The target is the late competence development protein ComFB from Pseudomonadota, possibly a single domain of it.

Target sequence: MSVLEQIHNHHEGEVVEAIARHLKDHPGFAGDADVLGDIACLALNRLPPRYIRHSVDYAFYRSEQERLETARAIEEAVQYAFAFVTRREPR

Starting nanobody, numbered sequentially along the chain: EVQLVESGGGLVQPGGSLRLSCAASGGTGRIYGFGWFRQAPGKEREFVAAIWLLSGITAYADSVKGRFTISADNSKNTAYLQMNSLKPEDTAVYYCAKIGPLFRYDWGQGTLVTVSS

Modelled complex:
């Protein structure tokens, strides 16, 4: 078992959930792990890095302003990632 | 390495029902969701259903919507696929997938579902 498998980006779960919410608008992507993985990477790379080892009560220590800013940043990053992956075809 | 054990496949008449199970064990990778895929002889593997564990959001292929229900038991790392109103075109090998970080999938070996008279 590698140490890297124990470490994860704190935004990882929220990014995955945001991607799932967008699948209604991209039905062909739901079965395409490579595309979804690309979207997740693009989104995570646009967020401040937050690597942690354990799910701690980190959210309990964030200010309300920080929570709102993080939620907006995650949604914007995921929207960017979907647009990037699909930009070869104008919307 | 994670192991996925599928069960519940078999032979069933049209209009019947089956319930598939997929238990994940081993490995240390994070599990964000489960998916079911299927592959009929001579056809490409196709998406059937997925569930994301944090929110419970589900997704279904149009061909199974309304007939199949995916669910999960987080305490057992197990996903289920309830298949109702089965049709001959549902005949396939059904594969469970664990959805990990960056949507890296780990796959089971598959369970055969045959729908025929």

All structures and changes in binding described here are computational predictions, and none has been checked by measurement.

The first candidate, Y32N in the nanobody's CDR1, ranks worse than the starting design. The tyrosine hydrogen-bonds to target E12 and lies against E12, G13 and V16 on a helix. The variant cannot be placed reliably on the target, so its contacts are unknown, but asparagine is probably too short to do both jobs.

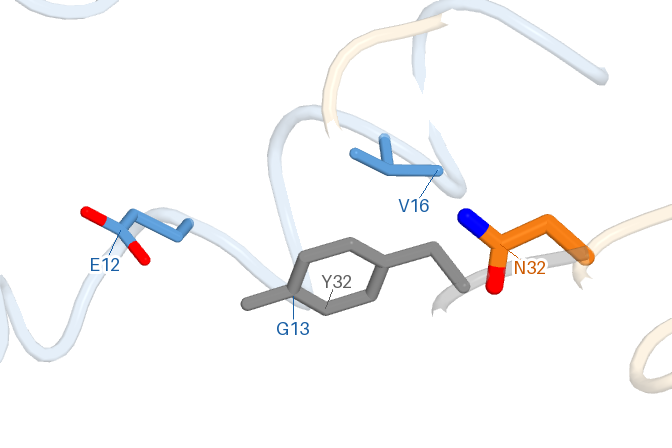
Y32N beside target E12, G13 and V16, with the old side chain gray, the new one orange and the target's residues blue. Dashes in these pictures mark polar contacts in a single prediction; the description keeps to bonds found in a majority of the models.

Y32I is also predicted to be harmful, and its binding geometry is likewise uncertain. Isoleucine is hydrophobic but has neither a flat ring nor a hydroxyl to offer target E12, which suggests that nonpolar bulk alone is not enough. The starting design remains the incumbent.

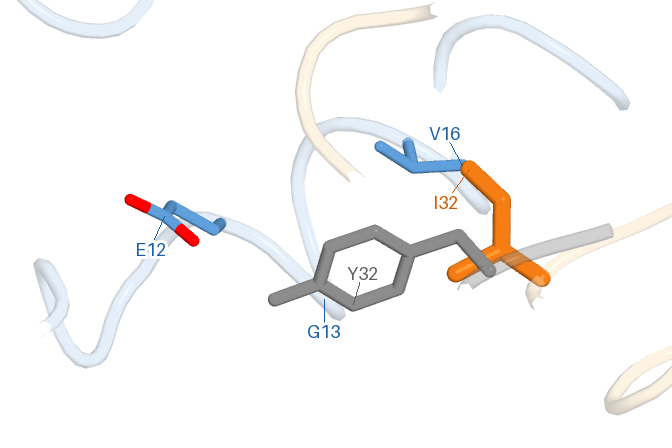
Y32I with target E12, G13 and V16.

In CDR3, Y105F is predicted to be harmless, though it brings no gain and is not adopted. Either ring rests against target A33, so the hydroxyl appears dispensable for this nonpolar contact.

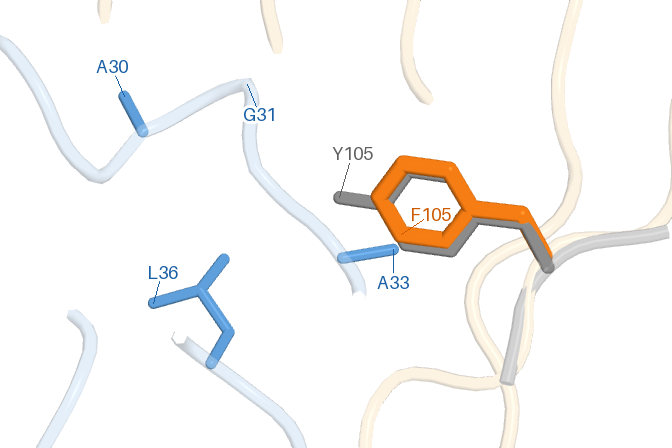
Y105F near target A30, G31, A33 and L36.

The CDR2 mutation W52R ranks far worse. Tryptophan covers target A20 and L23, a hydrophobic helical surface, whereas the arginine variant has no dependable modelled position. A likely reason is that a flexible, charged side chain replaces a broad ring where those target residues offer no compensating charge.

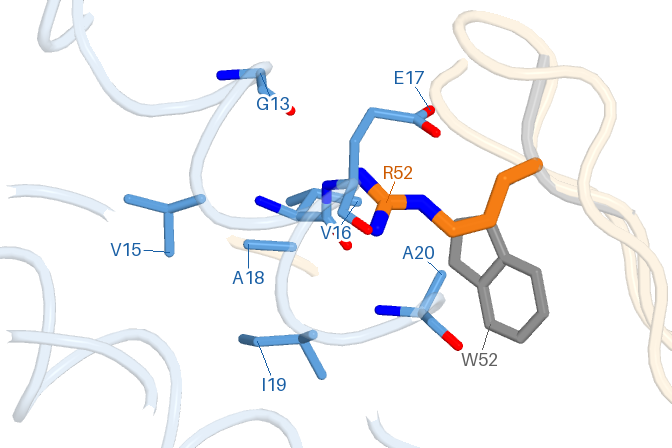
W52R, overlaid on the earlier design's pose, with target residues including V16, E17, I19 and A20.

L54R, also in CDR2, is predicted to stabilize the complex and becomes the incumbent. Both leucine and arginine lie against target E17, and no new salt bridge appears, so the contacts alone do not explain the gain. A positive charge may simply suit a helix that carries E12, E14 and E17.

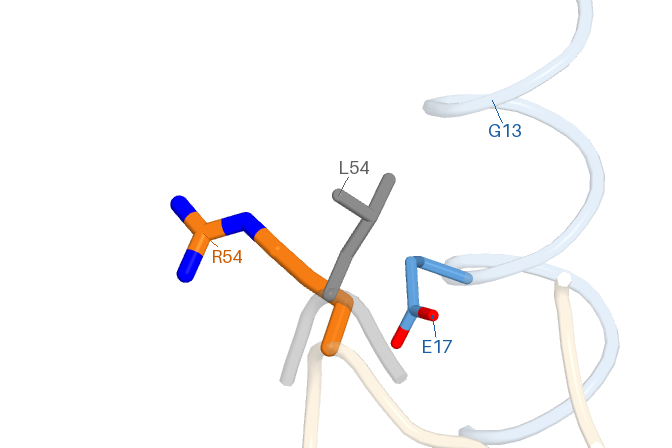
L54R beside target G13 and E17.

On this new incumbent, the predicted effect of Y32M is negative. Methionine still touches target V16 but gives up G13 and all contact with E12, including the hydrogen bond. Binder L102 also loses touch with target C41. A flexible nonpolar chain seems to replace only part of what tyrosine supplies.

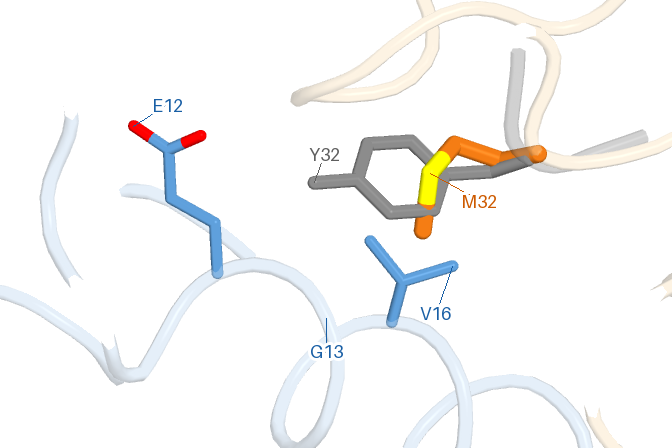
Y32M with target E12, G13 and V16.

F103I in CDR3 leaves the ranking essentially unchanged, and phenylalanine stays. The ring reaches target V16, I19, L36, G37 and A40, while isoleucine retains only I19 and L36. That the smaller footprint carries no evident cost may mean that these large aliphatic residues are the important partners.

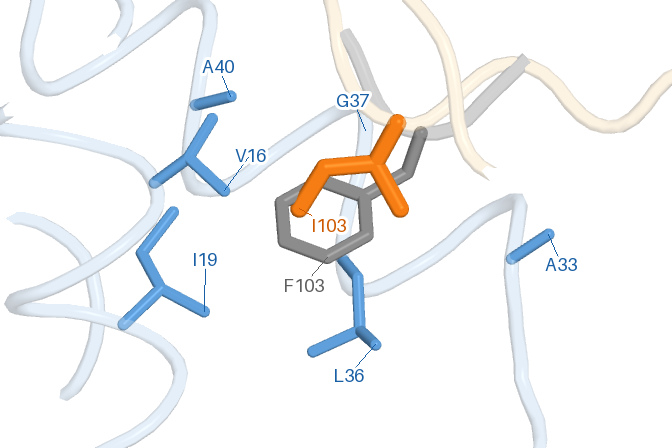
F103I among target V16, I19, A33, L36, G37 and A40.

S55I in CDR2 is predicted to destabilize the complex. Serine hydrogen-bonds to target E17, with a backbone hydrogen bond also joining the pair, whereas isoleucine merely touches the glutamate. Binder R54 gains a salt bridge to E17, but binder Y32 loses its packing against target E12. The likely cost is a nonpolar group beside a carboxylate that previously had a well-placed donor.

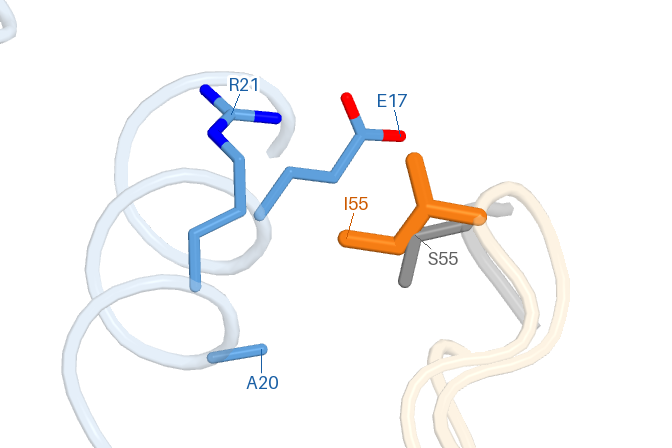
S55I near target E17, A20 and R21.

Nearby in CDR2, I57T ranks worse than the incumbent. Isoleucine spans target A20 and R21, but threonine reaches only A20. The shorter, more polar side chain presumably covers too little of the helix.

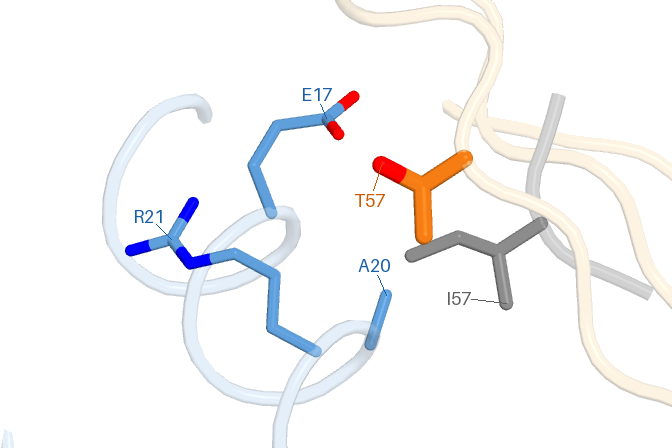
I57T near target E17, A20 and R21.

F34M in CDR1 is predicted to be helpful, and the incumbent now carries L54R/F34M. Neither residue at position 34 makes a persistent contact with the target. Elsewhere, binder R54 gains a salt bridge to target E14, while the backbone hydrogen bond between binder S55 and target E17 disappears. Position 34 usually points into a nanobody's core, so the benefit may come indirectly from a shift in the loops.

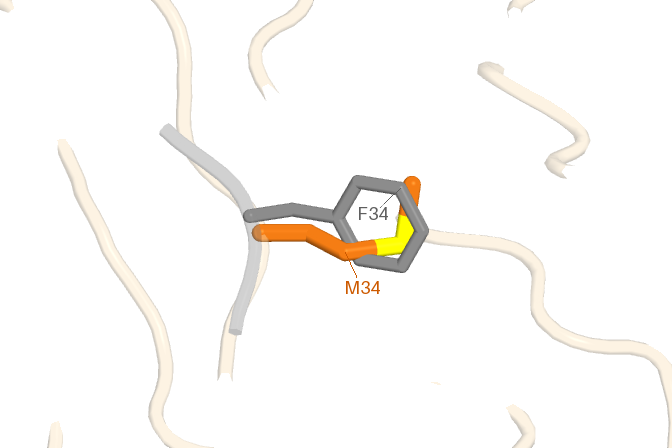
F34M, with no target residue close enough to be drawn.

For S55R, the predicted effect is negative. Arginine trades serine's hydrogen bond for packing and a salt bridge with target E17, but it also brings its charge close to target R21. Binder Y105 gains a hydrogen bond to the backbone of target A30, while binder F47 and F103 lose contact with target G31 and G37, respectively. Repulsion may contribute, although the S55I result suggests that a bulky replacement for serine is unfavorable even without a charge.

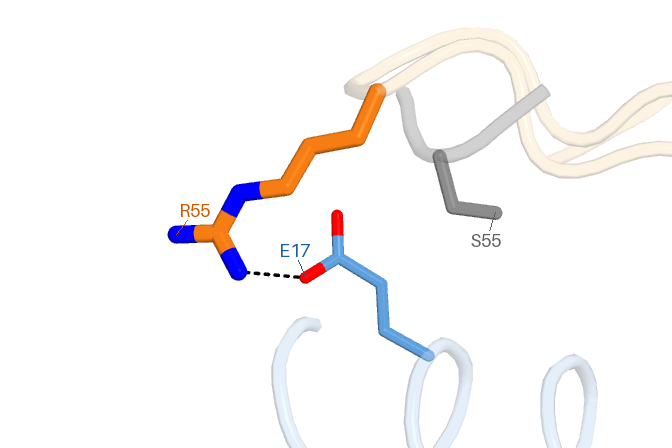
S55R beside target E17.

Y105F, now on the L54R/F34M incumbent, again ranks about the same and is not kept. The contact with target A33 survives, consistent with the ring mattering more than its hydroxyl.

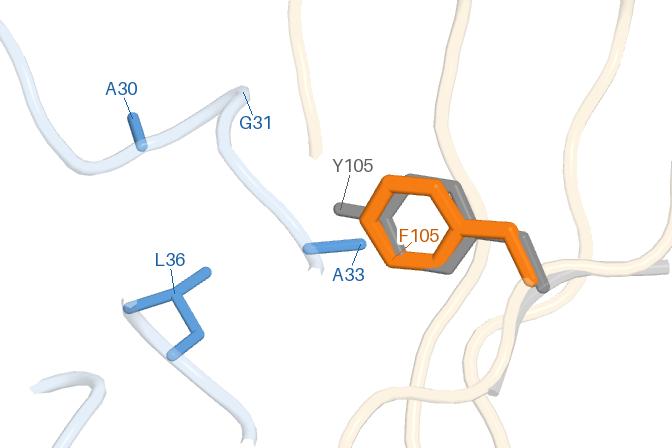
Y105F in the L54R/F34M background, near target A30, G31, A33 and L36.

In the same background, W52R is predicted to be very harmful. With tryptophan no longer covering target A20 and L23, the complex again cannot be modelled with confidence. The mutations adopted so far do not appear to make a charge acceptable here.

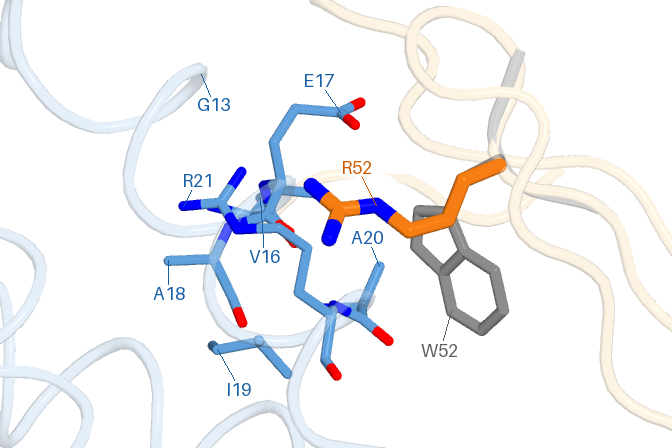
W52R, overlaid on the earlier design's pose, with target residues including V16, E17, A20 and R21.

Y32N ranks far worse than this incumbent. The variant once more lacks a reliable placement, whereas tyrosine holds its hydrogen bond to target E12 and covers G13 and V16. Hydrogen-bonding ability without the ring's reach and surface seems insufficient.

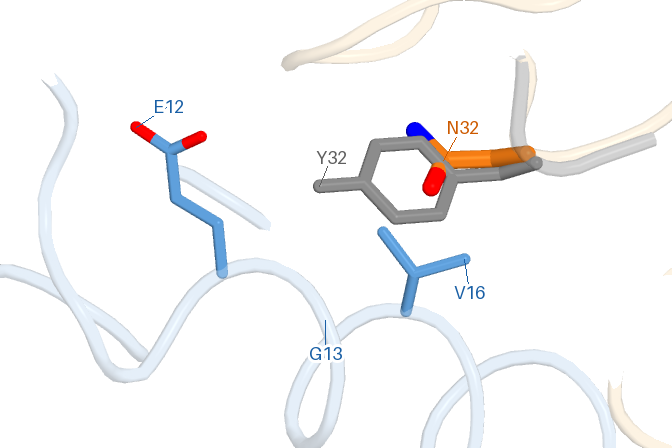
Y32N in the L54R/F34M background, with target E12, G13 and V16.

I57T is predicted to destabilize this complex too. Threonine loses target R21 and now only grazes A20, and the salt bridge from binder R54 to target E14 is lost as well. The repeated result supports a need for isoleucine's larger nonpolar surface.

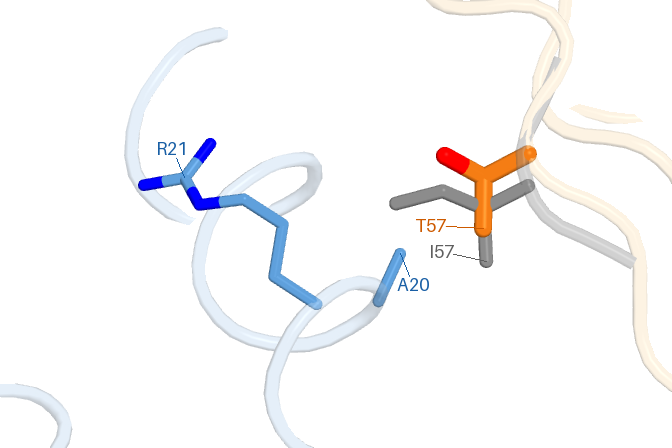
I57T beside target A20 and R21.

The reversion R54L ranks worse, so arginine is retained. Leucine keeps the contact with target E17 but cannot form the salt bridge to E14, and a new contact between binder P101 and target E12 does not appear to compensate. Arginine is thus preferred with either residue at position 34, plausibly because of the acidic surroundings.

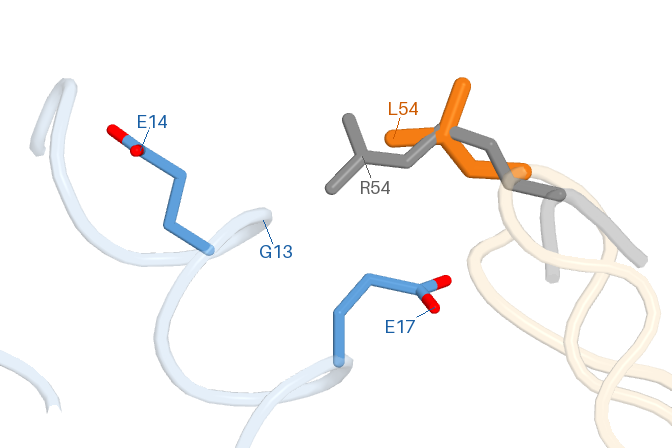
R54L near target G13, E14 and E17.

W52Y is predicted to stabilize the complex and is adopted. Tyrosine keeps tryptophan's contacts with target A20 and L23 and adds V16. Binder R54 loses its salt bridge to target E14 but gains contact with G13 and a backbone hydrogen bond with E17, while binder P101 settles against target E12. The smaller ring may let CDR2 sit more snugly on the helix, while preserving the aromatic surface that arginine lacks.

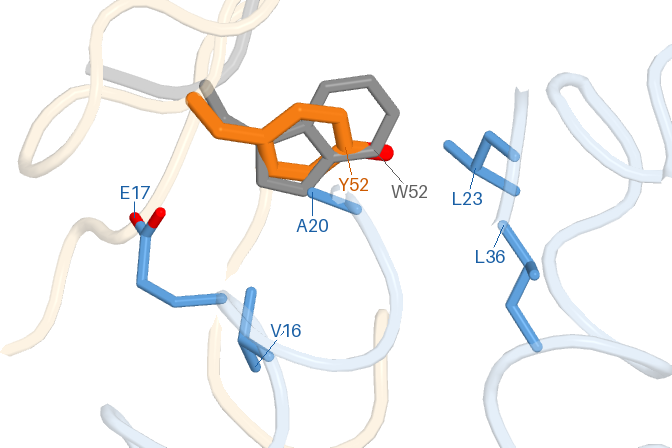
W52Y among target V16, E17, A20, L23 and L36.

The best design overall is F34M/W52Y/L54R. It ranks far better than the starting nanobody, although its predicted interface is only moderately confident.

Final sequence: EVQLVESGGGLVQPGGSLRLSCAASGGTGRIYGMGWFRQAPGKEREFVAAIYLRSGITAYADSVKGRFTISADNSKNTAYLQMNSLKPEDTAVYYCAKIGPLFRYDWGQGTLVTVSS

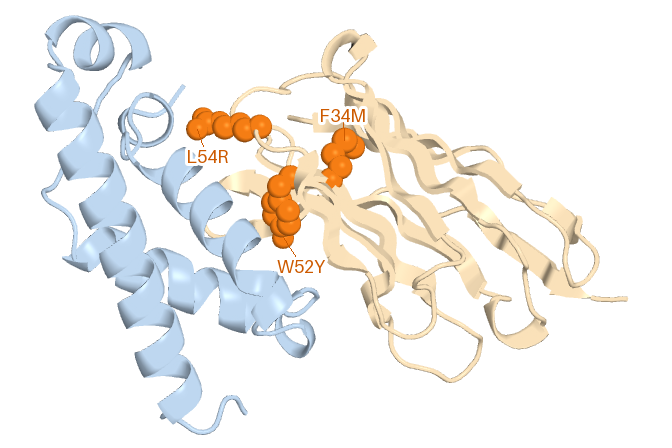
The whole final complex, with the target pale blue, the binder pale orange and the side chains at F34M, W52Y and L54R as orange spheres.

The predictions favor a binder that covers ComFB's nonpolar helical surface and meets the neighboring glutamates with well-placed polar groups. Binder position 32 is best served by tyrosine, which both hydrogen-bonds to target E12 and covers G13 and V16. Position 52 favors an aromatic ring over target A20 and L23, with tyrosine ahead of tryptophan, and position 57 favors isoleucine across A20 and R21. Near target E17, the preferred pairing is arginine at binder position 54, even without a lasting salt bridge, and a small hydrogen-bonding serine at 55. Methionine is favored at position 34, apparently indirectly.

CDR3 is more tolerant where tested, accepting phenylalanine or isoleucine at 103 against target I19 and L36, and tyrosine or phenylalanine at 105 against A33. Other modelled contacts were never probed by mutation: binder R30 with target H8 and E12, framework F47 with target A30 and G31, P101 with target E12, and L102 with target A40 and C41. The predictions argue against removing the tyrosine at binder position 32, putting a charge at 52, adding bulk at 55, or making 57 shorter and more polar.